# Nanobody swaps on a helical face of a cellobiose-specific IIA component

The nanobody covers a helical surface of the PTS system cellobiose-specific IIA component from Chloroflexota, where exposed aromatic and aliphatic side chains lie among polar and charged ones. All structures and outcomes here are computed, so experiments could tell a different story about binding.

Target sequence: MTDFNEWEQTLFQLILHAGSARSFAKEAAEYAENYQWEDAEKSLQQANDEQTQAHKINTSIITKAARGEDVPFSVLLVHSLDLLMLAWAEIDNTEQVIRMNKRIETLEKEVAKCQNQQSKK

Starting nanobody (VHH): QVQLVETGGGLVQPGGSLRLSCAASGFTDNIYAMGWARQVPGKGLEWVSYIKSDGSINYQDSVKGRFTISRDNAKSTVYLQMNSLKPEDTAVYYCATLDWDPSLGLFDLSWGQGTQVTVSS

Numbering runs sequentially along each chain rather than by an antibody scheme. Residues belong to the binder unless labelled as the target's.

At the start, Y32 and A33 in CDR1, Y50 in CDR2 and L98 in CDR3 surround target F12, while CDR2 makes polar contacts with target E8. CDR3 also reaches the helix around target H79. Framework residues A37, L45, W47 and W111 cover a stretch from target Q13 to F24. Each round makes one or more swaps in the incumbent, the best design so far, and is judged against it.

## Round 1: F107->W

F107->W in CDR3 ranks higher than the starting design and becomes the incumbent. The phenylalanine lies against target L76 and H79. The tryptophan keeps only the histidine contact, and neighbouring L106 now meets that histidine too. The broader indole may settle this part of the loop around target H79.

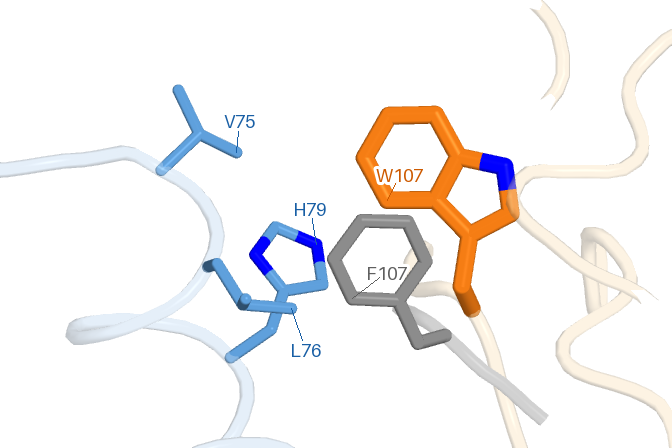
F107->W beside target V75, L76 and H79, with the old side chain in gray, the new one in orange and target residues in blue. Only one of the repeated predictions is pictured each time, with dashes for its possible hydrogen bonds; the text counts only contacts that most of the models share.

## Round 2: Y32->L/D108->E

Y32->L/D108->E, in CDR1 and CDR3, gives a large predicted loss. Y32 rests on target F12 and L76, and D108 forms a salt bridge with target R22; neither replacement holds a steady contact. L106 also leaves target H79, although L45 gains a backbone hydrogen bond to target H17. Glutamate keeps the charge, but its extra length may misplace it. The cost cannot be assigned to either swap alone.

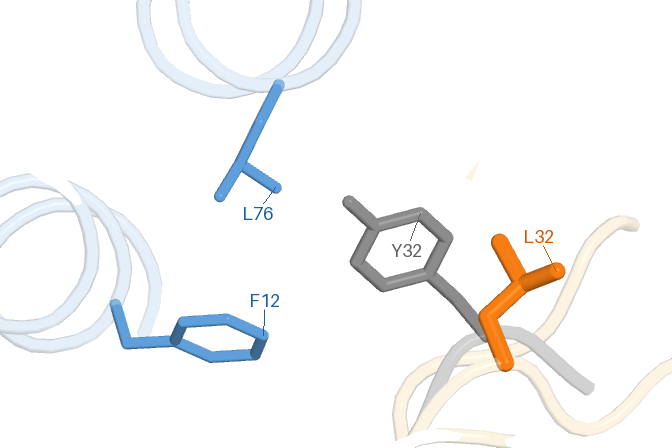
Y32->L with target F12 and L76.

## Round 3: A33->K/L106->M

With A33->K/L106->M, the design ranks far lower. In the incumbent, A33 of CDR1 touches target F12, and L106 of CDR3 lies against target H79, D82 and L83. The variant cannot be placed reliably, so its contacts are unknown. A long, charged lysine plausibly fits badly beside the target's phenyl ring, but the methionine may contribute too.

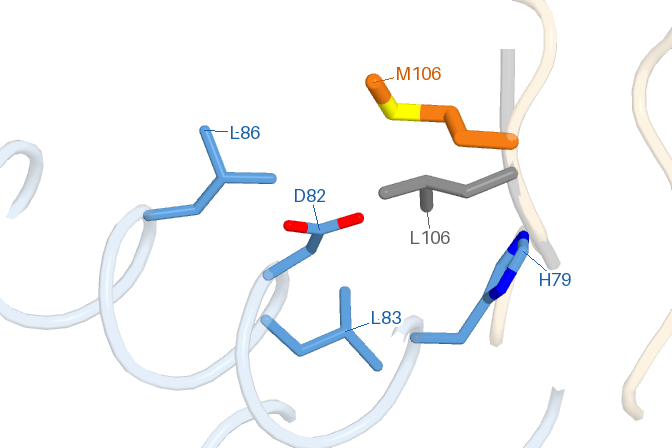
L106->M near target H79, D82, L83 and L86, with the variant laid onto the earlier design's pose.

## Round 4: N58->S

The modelled interaction gets much weaker with N58->S in CDR2. The asparagine hydrogen bonds to target E8, whereas the serine variant has no dependable binding geometry. Serine may be too short to serve this polar edge, though nothing shows that the bond itself accounts for the drop.

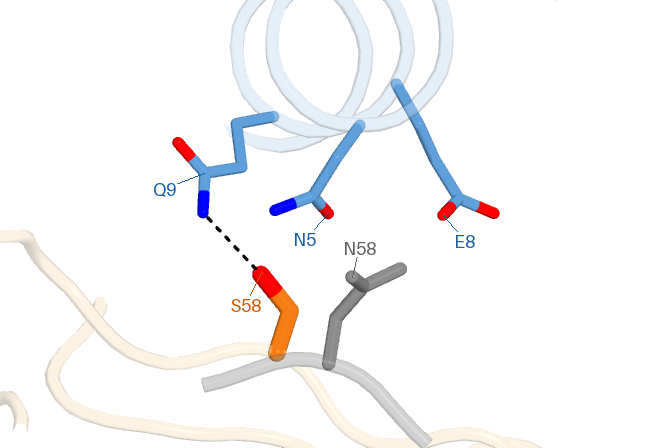
N58->S alongside target N5, E8 and Q9.

## Round 5: A33->L

The CDR1 variant A33->L is expected to be a much weaker binder. Leucine touches target F12 just as alanine does, but adjacent Y32 loses its contact with target L76. This suggests that added bulk beside the tyrosine disturbs the loop's fit, even though leucine is chemically suited to an aromatic partner.

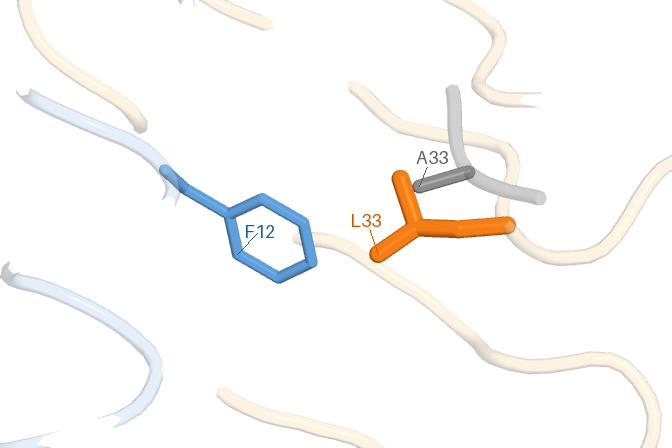
A33->L next to target F12.

## Round 6: Y32->L/W107->F

Y32->L/W107->F ranks about level with the incumbent, which stays. In CDR1, leucine keeps the contact with target F12 but does not reach target L76. In CDR3, the restored phenylalanine still lies against target H79 and adds a backbone hydrogen bond to it. Since round 1 favors tryptophan, L32 may be offsetting the reversion.

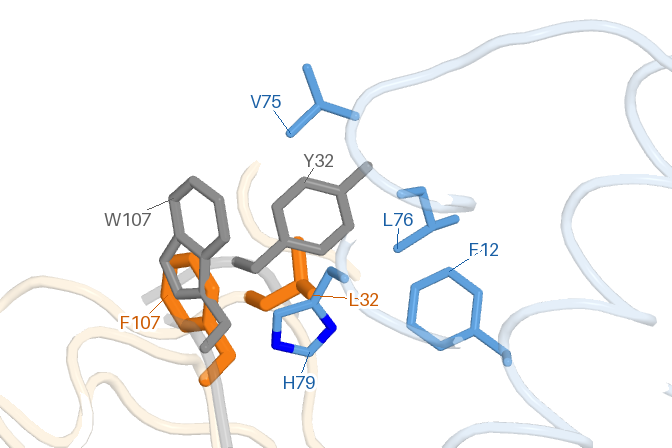
Y32->L/W107->F among target F12, V75, L76 and H79.

## Round 7: A33->L/W107->F

A33->L/W107->F leaves the modelled interaction essentially unchanged and is not kept. L33 stays on target F12, joined by K52, while F107 only grazes target H79 and L83. Y50 and N58 lose their hydrogen bonds to target E8, and Y50 no longer rests against it. The leucine that is costly in round 5 is tolerated here, perhaps because a smaller ring at 107 lets the binder shift.

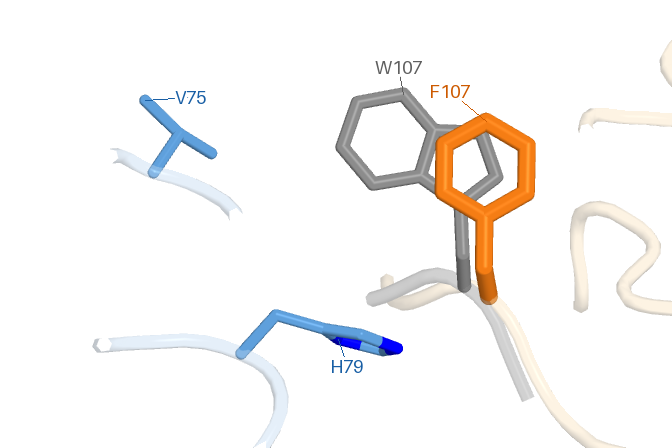
W107->F with target V75 and H79.

## Round 8: L109->T

A large predicted loss follows L109->T in CDR3. Leucine covers target L16 and G19, where glycine's lack of a side chain leaves room on the helix. The threonine variant finds no convincing placement. Shorter, more polar and branched near the backbone, threonine probably cannot fill that space.

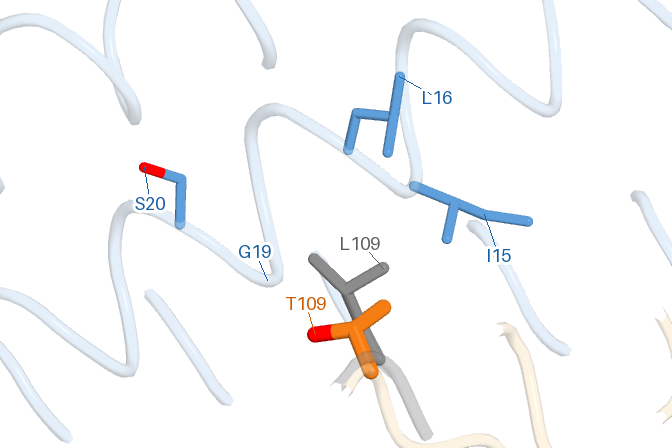
L109->T facing target I15, L16, G19 and S20.

## Round 9: S53->A/W107->F

S53->A/W107->F ranks lower. Position 53 in CDR2 has no stable target contact as either serine or alanine, and both rings at 107 lie against target H79. The contacts do not explain the loss, though it agrees with the preference for tryptophan in round 1.

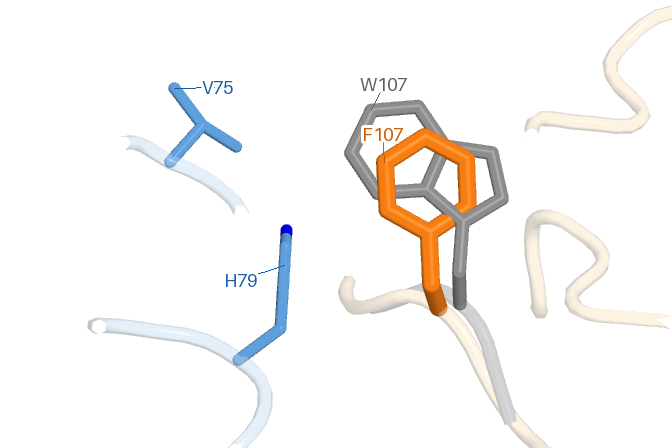
W107->F beside target V75 and H79.

## Round 10: Y59->Q

Y59->Q in CDR2 makes the modelled interaction far weaker. The tyrosine only brushes target Q9, yet the glutamine variant cannot be positioned with confidence. So light a contact hardly explains the result; the ring may instead support the nanobody's own structure.

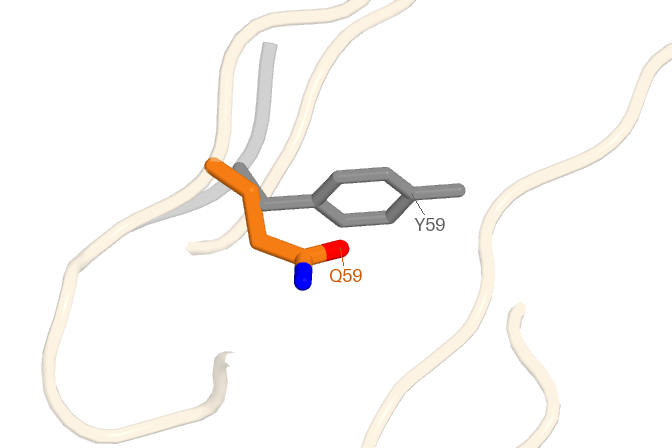
Y59->Q, with no target residue close enough to be drawn.

## Round 11: Y50->F/L109->I

Y50->F/L109->I ranks far below the incumbent. In CDR2, F50 still touches target E8 and F12 but lacks the hydroxyl that bonds to the glutamate. In CDR3, I109 meets target I15 instead of target L16 and G19. Framework W111 trades its packing against target S23 and F24 for target L16, and W107 gains a hydrogen bond to target H79. Isoleucine's different branching may displace this end of the interface, but neither swap is tested alone.

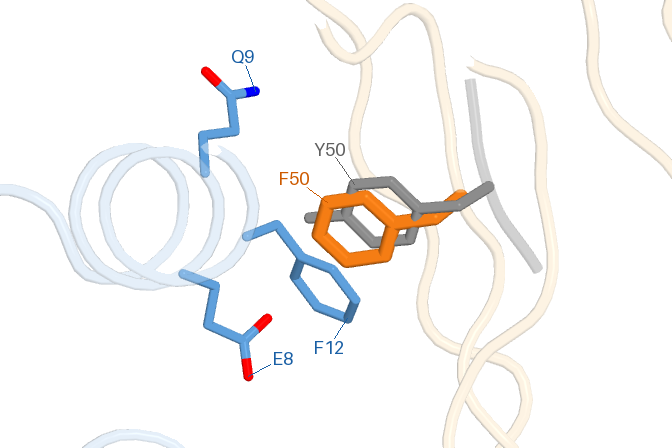
Y50->F near target E8, Q9 and F12.

## Round 12: Y32->L/A33->L

Y32->L/A33->L brings a predicted gain, and both CDR1 swaps join W107 in the new incumbent. Both leucines contact target F12, as does K52, while position 32 gives up target L76. L45 adds a backbone hydrogen bond to target E50, and L109 extends to target S20. Y50 and N58 let go of target E8.

Compared with round 5, the only difference is Y32->L. Trimming the tyrosine seems to make room for L33, letting the pair fit around target F12.

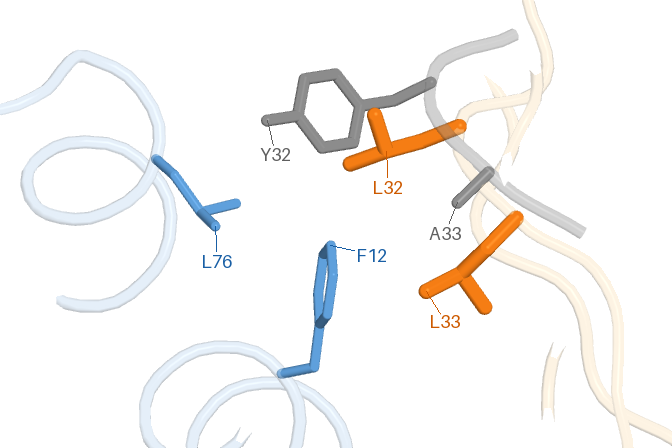
Y32->L/A33->L with target F12 and L76.

## Round 13: L109->K

With L109->K in CDR3, the design is expected to be a far weaker binder. Lysine keeps the contacts with target G19 and S20 but loses target L16. It hydrogen bonds to target S23, while W111 loses its own bond to that serine. The swap appears to sacrifice hydrophobic packing for a polar contact that the binder already supplies.

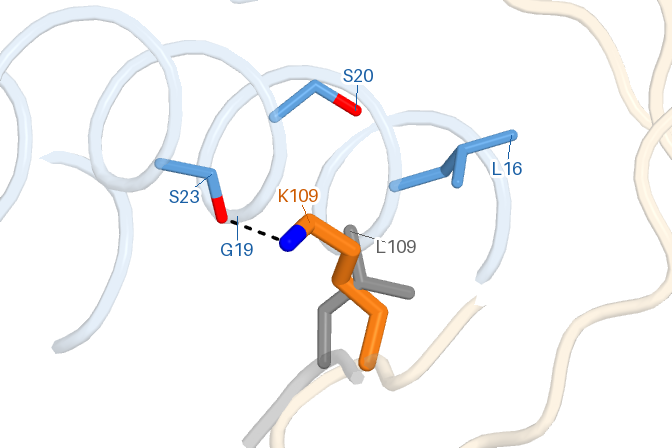
L109->K beside target L16, G19, S20 and S23.

## Round 14: Y50->H

Y50->H in CDR2 ranks much lower. Histidine hydrogen bonds to target E8 but abandons the tyrosine's contact with target F12. L32 also leaves that ring, W47 loses its bond to the backbone of target F12, and L45 loses its backbone bond to target E50. The larger tyrosine probably helps hold this cluster together, which a new polar contact does not make up for.

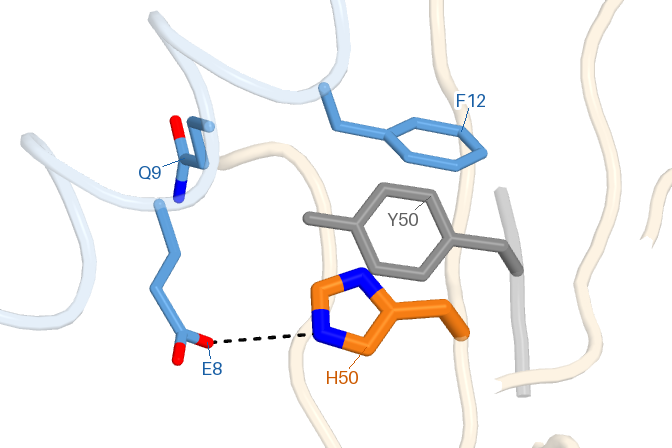
Y50->H facing target E8, Q9 and F12.

## Round 15: L98->H/G105->S

The CDR3 pair L98->H/G105->S produces a predicted loss. H98 keeps target I15 but exchanges target F12 for packing and a hydrogen bond with target H79. G105 skims that same target histidine, whereas S105 has no lasting contact. W47 stops resting against target Q13, and L106 leaves target D82. Thinner hydrophobic cover on target F12 could be responsible, as could the loss of glycine's flexibility.

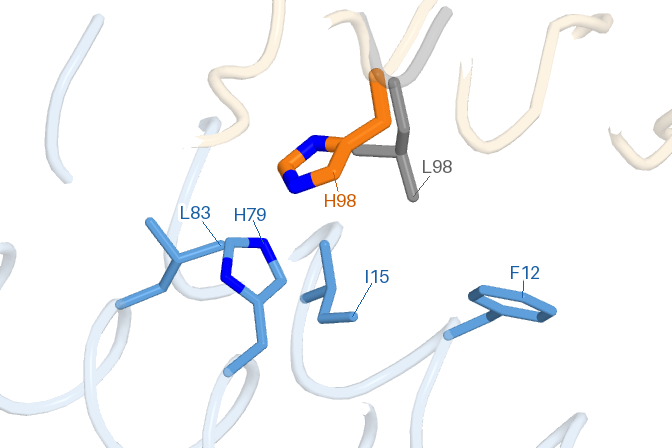
L98->H among target F12, I15, H79 and L83.

## Round 16: L98->R/L106->I

The modelled interaction gets far weaker with L98->R/L106->I, both in CDR3. In the incumbent, L98 sits against target F12 and I15, and L106 against target H79 and D82. No trustworthy arrangement emerges for the variant. Burying arginine's charge in a nonpolar patch is a likely cost, although the isoleucine's share is unknown.

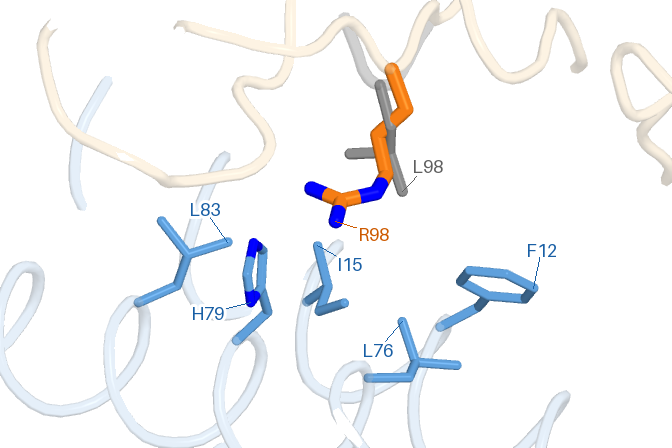
L98->R near target F12, I15, L76, H79 and L83, with the variant superimposed on the earlier design's pose.

## Round 17: D108->M/L109->I

D108->M/L109->I in CDR3 ranks far lower. Methionine cannot form the aspartate's salt bridge with target R22, and isoleucine reshapes the side chain covering target L16, G19 and S20. The variant's placement is too uncertain to read new contacts. Either swap could matter, since each position also figures in an earlier large loss.

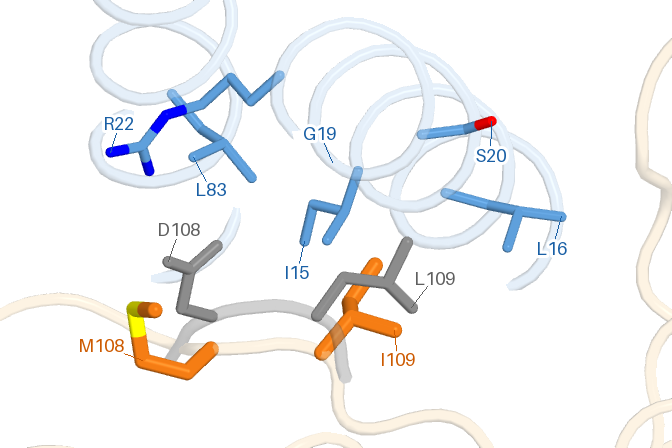
D108->M/L109->I with target I15, L16, G19, S20, R22 and L83.

## Round 18: L106->Q

L106->Q in CDR3 is expected to give a weaker binder. Leucine lies against target H79 and D82, while glutamine makes only glancing contact with target H79 and L86. Farther away, K52 leaves target F12 and L109 leaves target S20. Despite its polar partners, this position seems to benefit from leucine's nonpolar bulk.

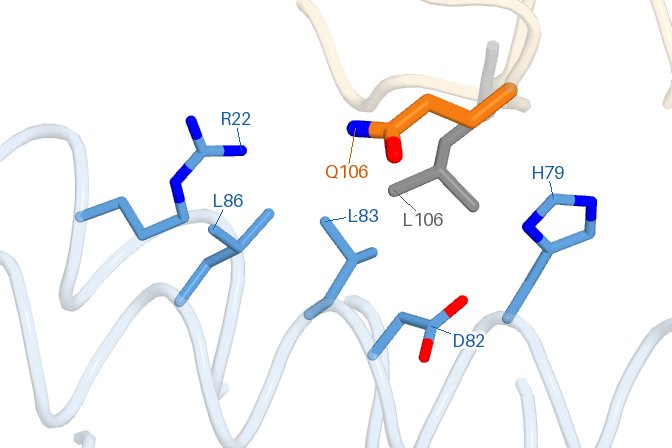
L106->Q near target R22, H79, D82, L83 and L86.

## The resulting design: Y32->L/A33->L/F107->W

The best design overall comes from round 12 and carries Y32->L/A33->L/F107->W. It ranks far higher than the start, and its interface is predicted with moderate confidence.

Final sequence: QVQLVETGGGLVQPGGSLRLSCAASGFTDNILLMGWARQVPGKGLEWVSYIKSDGSINYQDSVKGRFTISRDNAKSTVYLQMNSLKPEDTAVYYCATLDWDPSLGLWDLSWGQGTQVTVSS

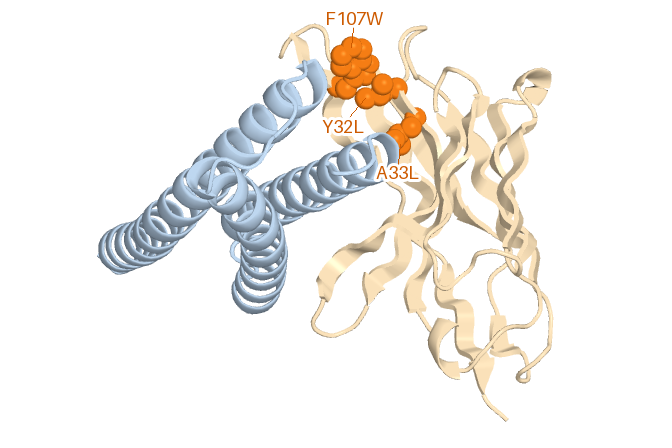
The whole final complex, with the target in pale blue, the binder in pale orange and the side chains that differ from the start as orange spheres.

## What this target wants from a binder

The predictions favor a hydrophobic enclosure for target F12, built from L32, L33, W47, Y50 and L98. Its residues are best chosen together: with W107 present, leucine at 33 helps beside L32 and hurts beside Y32. At the rim, K52 keeps a salt bridge with target E8, while the hydrogen bonds from Y50 and N58 to that glutamate appear dispensable.

Along the same helix, framework A37, L45 and W47 cover target L16, and W111 covers target S20, S23 and F24; no swap tests these positions. Between them, the predictions favor leucine at 109 over threonine or lysine. Aspartate at 108 pairs with target R22 and looks worth keeping, though it is only replaced in paired swaps. Around target H79, the preferred side chains are leucine at 106 and tryptophan at 107.

The predictions argue against polar or charged replacements at the packing positions, even when these add a hydrogen bond. They also disfavor N58->S and Y59->Q at the edge of the site, so a residue with little target contact is not necessarily free to change.